The target was the preprotein translocase subunit SecB from Bacillaceae.

Target sequence: MSDIKSVLKFNDFLVEETIFKRNYVEAGDFDLEFDFNASAMLSETEDKAKLELTCILFDEDFNDGKAPFYMKTTIVGHFECENVSIQEFEFNAMAILLPYIRAFITSFTSQSGIPPVILPPINVFNYFKRENNNQN

Starting nanobody, numbered sequentially along the chain: QVQLQESGGGLVEAGGSLRLSCLGSGLLSSLIIAGWFRQAPGKEREFVASISKSKKKTNYADSVKGRFTISRDNAKNTVYLQMSSLKPEDTAVYYCAGVGEYGRFVWGQGTQVTVSS

Here is the predicted structure of the unmutated complex.
Amino acid sequence: MSDIKSVLKFNDFLVEETIFKRNYVEAGDFDLEFDFNASAMLSETEDKAKLELTCILFDEDFNDGKAPFYMKTTIVGHFECENVSIQEFEFNAMAILLPYIRAFITSFTSQSGIPPVILPPINVFNYFKRENNNQN
Amino acid sequence: QVQLQESGGGLVEAGGSLRLSCLGSGLLSSLIIAGWFRQAPGKEREFVASISKSKKKTNYADSVKGRFTISRDNAKNTVYLQMSSLKPEDTAVYYCAGVGEYGRFVWGQGTQVTVSS
């Protein structure tokens, strides 16, 4: 891919913040809305970096009463790096952190009295009929 | 798995315009972030532009701000790069890239853009 090999070592991550809010809605099928945002920072010596990765569920539909809940989760991953641009680091770090934020969201929602959210979604989220008996 | 295929590259005169397209394998709407990188002969690969799944957040390299516009059509599984006011220094292989929902960073195979004086 590149003439110079980028080095990226994942060290750990933390859950920085989770916000969860419910609506009063009728039971039914909802198209799961989600998005991700990332904020990358390199150290001054450019040998360390962190990525704040945020996943937002139902960002628009919650305020309109069109979604059964809102959830925003931010995790921060810590990395050691060499020969990386900040934008390329952002893409690579997102790829590394995505499974972790997915697992957190599934675990949180499965314990919150709603059907577990599994990203990427089946295009339809059934608020009352979905069982969390699939332990994925 | 996820495959990105670029098209729209070619030869164009300086000052001209070109539109690159990147077609995802049926799951582009599942790409968390999509973008374009480029690599000129003898140079390191550099970031060009990126766009989030919601299309609310876009980023551009300083060298292309005001001349290039990234967009995406999630229903067509396509990401676009509209390039205007092209310069010879924009000559490069342009790669579509993205992060899929399963945490994979994926690259396209690249399309050559050549800007003649």

Every structure and binding change described here was predicted by computer, and none was measured.

The first mutant changed Ala97 to Thr in the nanobody's CDR3, and the prediction was weaker binding. Ala97 had only grazed the target's Phe91, and the mutant could not be placed on the target with confidence. Threonine's branched, polar side chain may have been too much for that space.

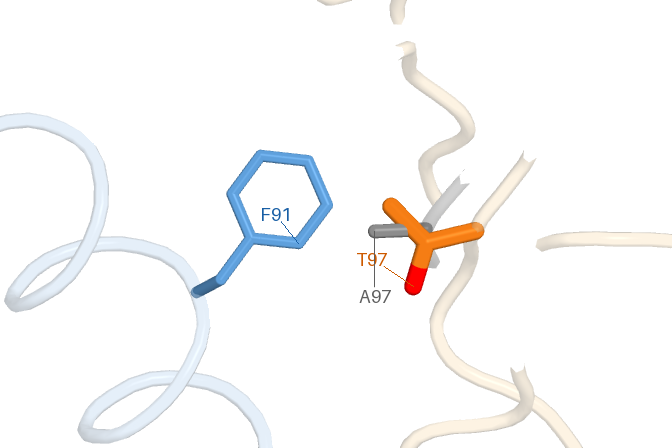
Ala97 to Thr near Phe91, with the old side chain gray, the new one orange and target residues blue. Only one of the repeated predictions is pictured each time, with dashes for its possible hydrogen bonds; a bond that most other predictions lack is treated as absent in the text.

With Val99 to Leu, also in CDR3, the predicted grip loosened greatly. Valine had rested against Phe91 and Ala95 on a target helix, whereas leucine gave no reliable pose. Both are hydrophobic, so the likely problem was leucine's extra bulk.

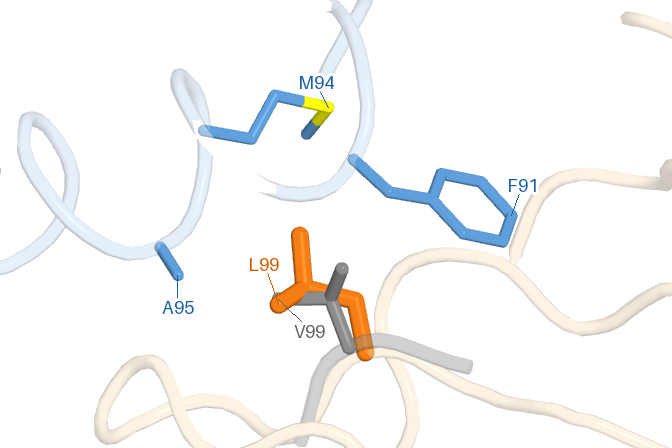
Val99 to Leu beside the target's Phe91, Met94 and Ala95.

Swapping Lys56 to Tyr in CDR2 was expected to weaken binding. The lysine had formed salt bridges with the target's Asp59 and Glu60, and the mutant's placement was uncertain. An uncharged ring was probably a poor substitute for a positive charge beside this acidic patch.

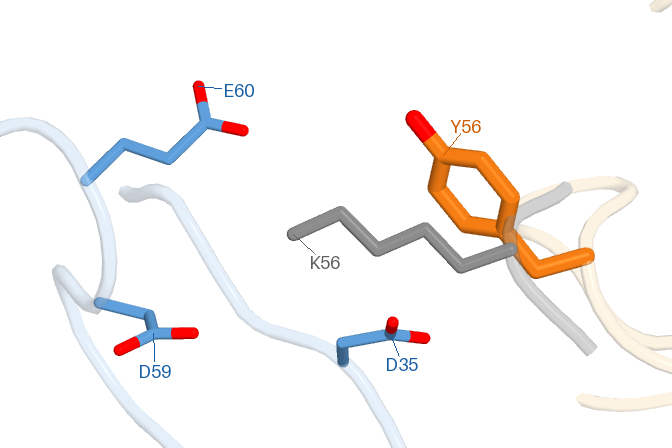
Lys56 to Tyr with the target's Asp35, Asp59 and Glu60.

Ile32 to Gln, in CDR1, was classed as strongly reducing predicted affinity. Isoleucine had lain against the target's Phe36, Met94 and Leu98, and no dependable pose emerged with glutamine. Burying an amide among such nonpolar groups would likely cost it hydrogen bonds to water without replacing them.

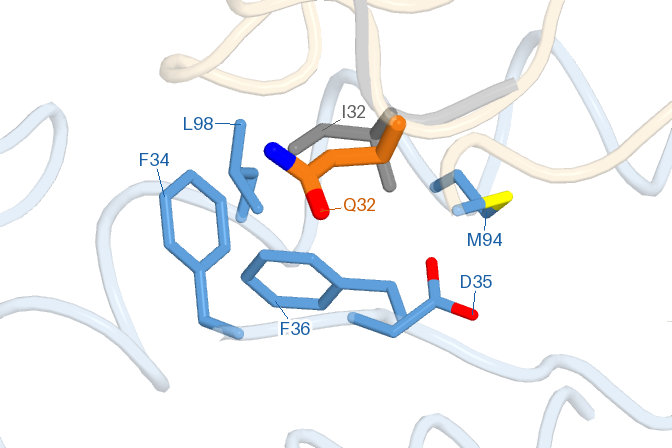
Ile32 to Gln, laid onto the incumbent's pose, near the target's Phe36, Met94 and Leu98.

Calculations indicated that Ile33 to Ala, next along CDR1, strongly disfavored complex formation. Ile33 had covered the target's Phe91 and Met94, and the mutant had no clear binding position. Alanine's lone methyl group was presumably too short to fill the same space.

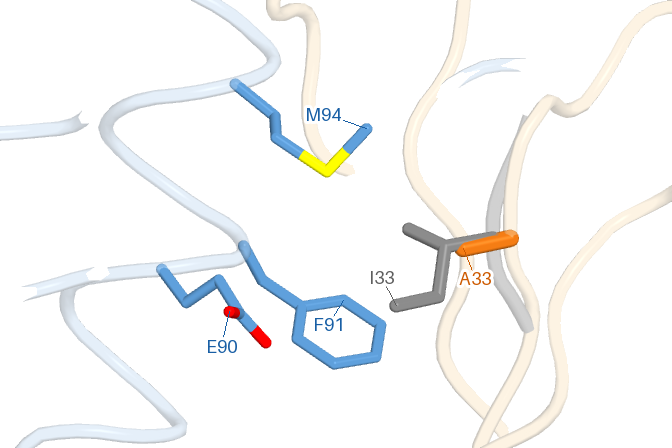
Ile33 to Ala, laid onto the incumbent's pose, with the target's Glu90, Phe91 and Met94.

For Ile33 to Glu combined with Glu101 to Trp in CDR3, the forecast was much weaker binding. Ile33 had met the target's Phe91 and Met94, and Glu101 its Pro120, but the double mutant could not be positioned reliably. A charge on the hydrophobic patch or an oversized ring at position 101 could have been responsible, and the swaps were not tested separately.

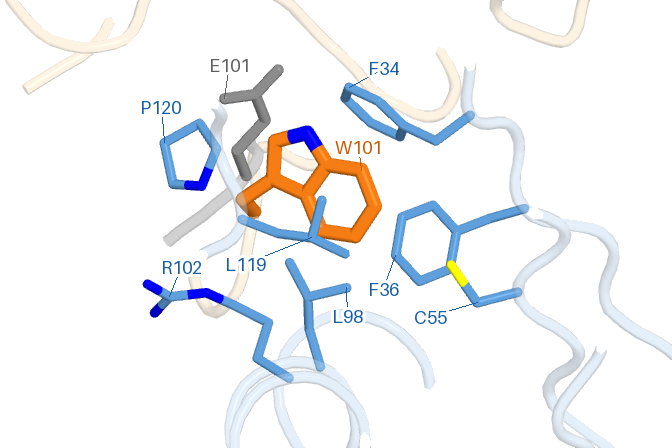
Glu101 to Trp, laid onto the incumbent's pose, near the target's Phe34, Phe36, Arg102 and Pro120.

The mutant pairing Gly35 to Arg in CDR1 with Gly100 to Arg in CDR3 had a far looser predicted hold. The glycines had just brushed the target's Phe91 and Leu98, respectively, and no trustworthy pose remained. Long, charged side chains might have crowded the interface or distorted the nanobody, though neither swap could be singled out.

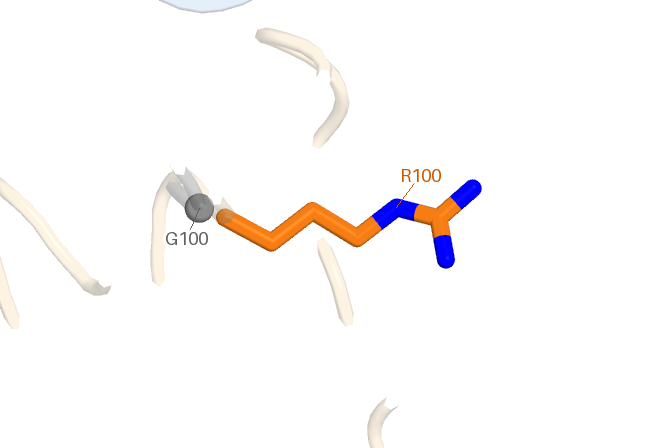
Gly100 to Arg, laid onto the incumbent's pose, with no target residue close enough to be drawn.

Ile32 to Tyr was expected to weaken binding severely. In place of isoleucine's fit against the target's Phe36, Met94 and Leu98, there was no convincing arrangement. Together with the glutamine result, this suggested a site that suited compact, nonpolar side chains.

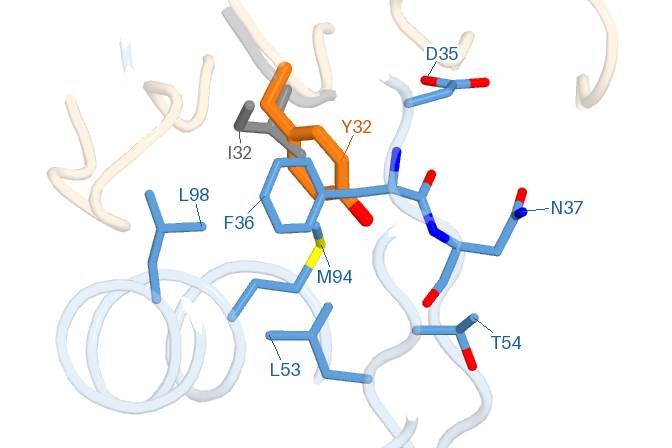
Ile32 to Tyr, laid onto the incumbent's pose, among target residues including Phe36, Met94 and Leu98.

Asn59 to Arg, in CDR2, was predicted to be affinity-enhancing. Asparagine had made no lasting contact with the target, while arginine formed a salt bridge with its Glu90. The longer, positive side chain apparently put an idle position to use. This mutant became the incumbent.

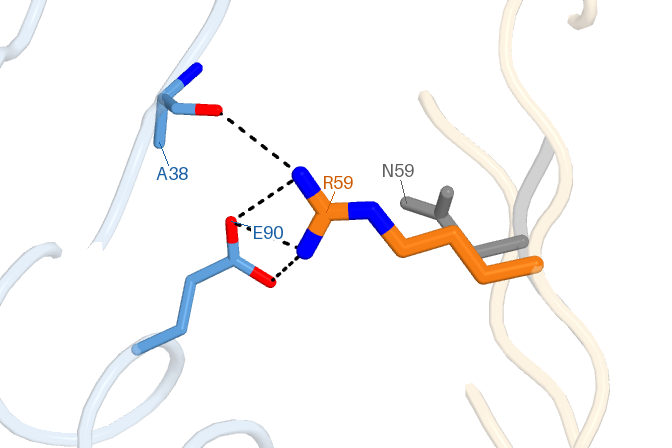
Asn59 to Arg with the target's Ala38 and Glu90.

On that background, calculations indicated that Glu101 to Met favored complex formation. In the incumbent, glutamate had touched the target's Phe34 and Pro120 while its backbone hydrogen-bonded to the target's Arg102. Methionine kept these contacts and added packing against Phe36, Arg102 and Leu119, and the nanobody's Val99 gained contact with the target's Met94. A flexible, uncharged chain seemed better suited to these largely hydrophobic surroundings. The new incumbent carried both Arg59 and Met101.

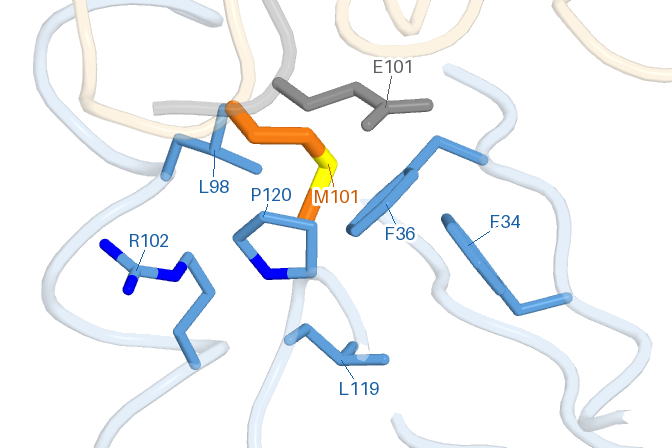
Glu101 to Met amid the target's Phe34, Phe36, Leu98, Arg102, Leu119 and Pro120.

The prediction for Val99 to Ile was much weaker binding. Isoleucine touched the target's Phe91, Met94 and Ala95 just as valine had, so the contacts did not explain the loss. Since leucine had also fared badly, the site may have had no room for another carbon.

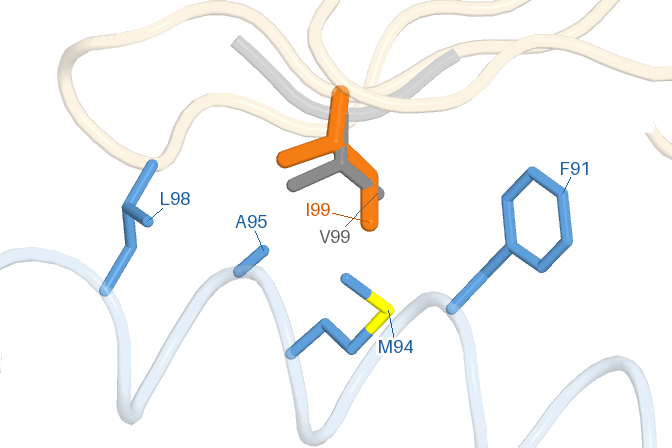
Val99 to Ile against the target's Phe91, Met94, Ala95 and Leu98.

When Ile32 to Tyr was repeated on the current incumbent, the modelled grip loosened sharply. Once more, contact with the target's Phe36, Met94 and Leu98 gave way to an uncertain pose. Arg59 and Met101 evidently could not compensate for the ring.

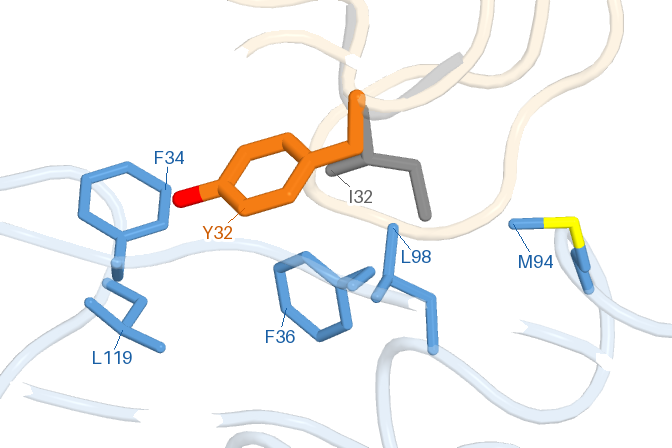
Ile32 to Tyr, laid onto the incumbent's pose, near the target's Phe34, Phe36, Met94, Leu98 and Leu119.

Lys53 to Arg, in CDR2, was expected to leave binding about as it was. Both residues leaned on the target's Phe34, and either long, positive side chain seemed able to supply that contact. The incumbent kept its lysine.

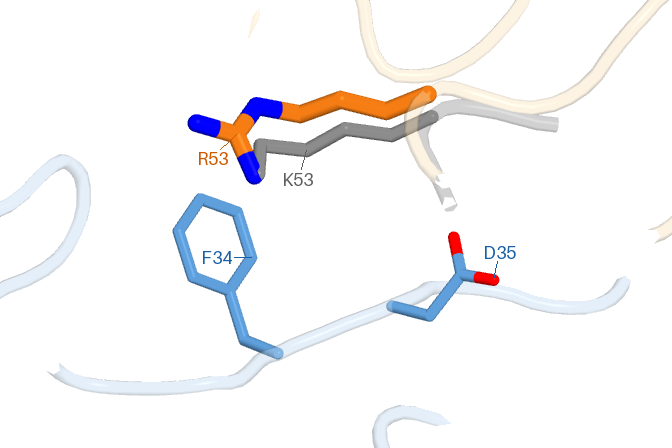
Lys53 to Arg beside the target's Phe34 and Asp35.

Ile32 to Val came out as roughly neutral for predicted affinity. Valine stayed against the target's Phe36 and Leu98 but no longer reached Met94. It preserved isoleucine's nonpolar character and its branch next to the backbone, which may have mattered more than length. The swap was not adopted at this point.

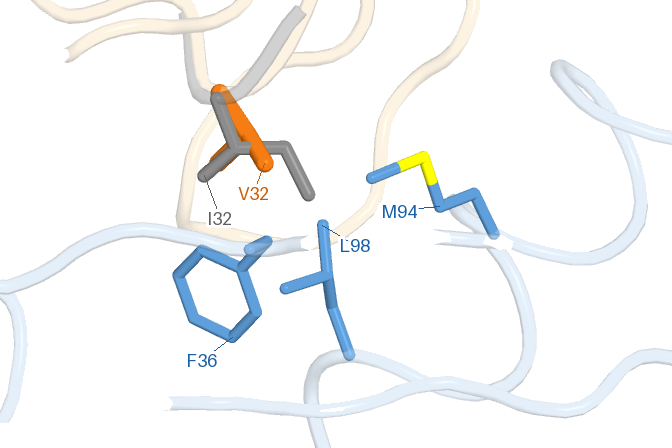
Ile32 to Val with the target's Phe36, Met94 and Leu98.

By calculation, Ile32 to Leu disfavored complex formation. Leucine still met the target's Phe36, Met94 and Leu98, but the nanobody's Met101 lost its backbone hydrogen bond to the target's Arg102. Moving the branch point outward may have nudged CDR3, which would explain why leucine was tolerated less well than valine.

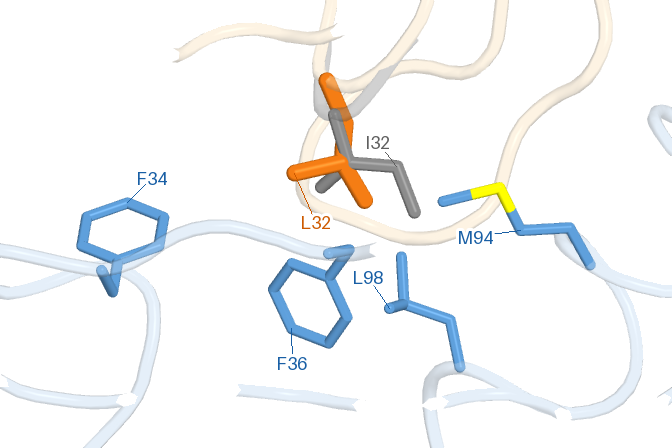
Ile32 to Leu among the target's Phe34, Phe36, Met94 and Leu98.

Ile32 to Val together with Ser54 to Asn in CDR2 was forecast to weaken binding. Valine again fell short of the target's Met94. Asn54 still touched and hydrogen-bonded to the target's Asp35, but the additional bond made by the backbone of Ser54 was gone. Because the valine swap alone had been neutral, asparagine was the likelier cause, perhaps by holding the loop farther from the target strand.

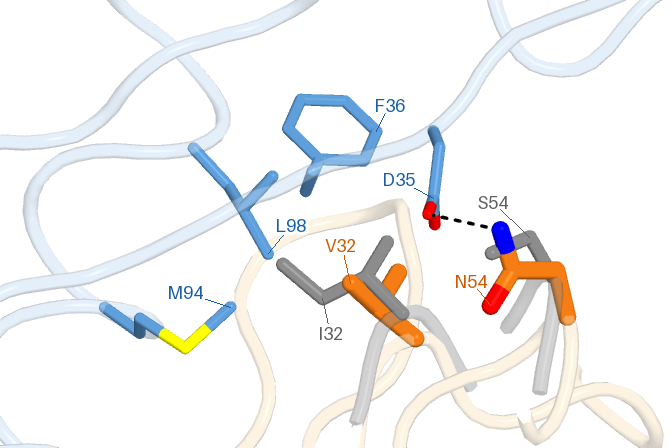
Ile32 to Val and Ser54 to Asn with the target's Asp35, Phe36, Met94 and Leu98.

Gly98 to Met, in CDR3, left the computed grip far looser. Glycine had skimmed the target's Phe91, whereas methionine found no stable partner, and the backbone bond from the nanobody's Met101 to the target's Arg102 disappeared. The added side chain probably disturbed the loop's shape while contributing nothing to the interface.

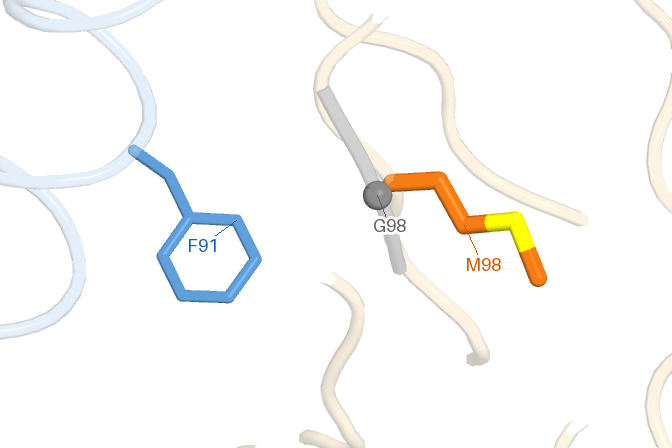
Gly98 to Met near the target's Phe91.

Ile32 to Val combined with Ile33 to Leu was expected to improve binding. Here valine reached the target's Met94 as well as Phe36 and Leu98, and Leu33 extended to Glu90 while keeping Phe91 and Met94. The nanobody's Lys57 regained a hydrogen bond to the backbone of the target's Ala38, although its Tyr102 lost contact with the target's Arg102. Since valine alone had been neutral, the gain probably came from leucine's shape, either by itself or helped by its smaller neighbor. Both swaps were kept.

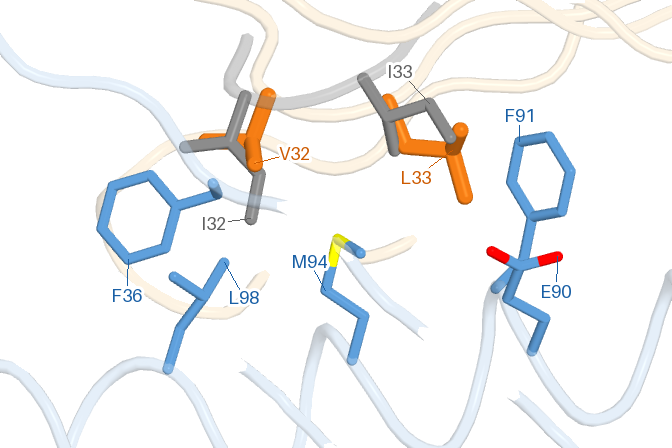
Ile32 to Val and Ile33 to Leu against the target's Phe36, Glu90, Phe91, Met94 and Leu98.

That mutant was the best design overall. It carried Val32, Leu33, Arg59 and Met101, had a confidently modelled interface, and was predicted to bind far better than the starting nanobody.

Final sequence: QVQLQESGGGLVEAGGSLRLSCLGSGLLSSLVLAGWFRQAPGKEREFVASISKSKKKTRYADSVKGRFTISRDNAKNTVYLQMSSLKPEDTAVYYCAGVGMYGRFVWGQGTQVTVSS

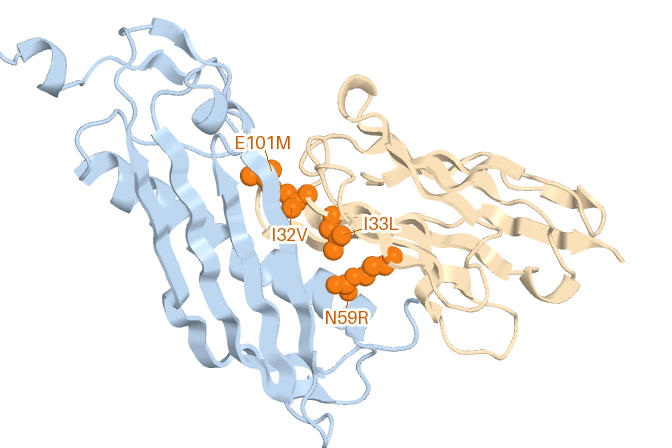
The final complex, with the target pale blue, the nanobody pale orange and the side chains that differ from the start as orange spheres.

Overall, the predictions favored close-fitting hydrophobic side chains over the target's Phe36, Phe91, Met94, Ala95 and Leu98. On the nanobody, this meant valine or isoleucine at position 32, leucine at 33 alongside Val32, and valine at 99, with the untested Phe37 and Phe105 also resting on the target's Phe91. Methionine at 101 suited the neighboring patch around the target's Phe34, Leu119 and Pro120.

Around that core, the predictions favored positive charges facing the target's acidic residues: Lys56 toward Glu60, Arg59 toward Glu90 and the unchanged framework Arg45 toward Glu88. Serine appeared preferable at position 54 for hydrogen bonding to the target's Asp35, while position 53 accepted lysine or arginine.

The changes to avoid were polar or aromatic residues at 32, leucine at that same position, a shortened side chain at 33, loss of the charge at 56, and added bulk at 97, 98 or 99. Glu33 with Trp101, and Arg35 with Arg100, were disfavored as pairs. Within the core, predicted binding seemed to depend on shape as much as on hydrophobicity.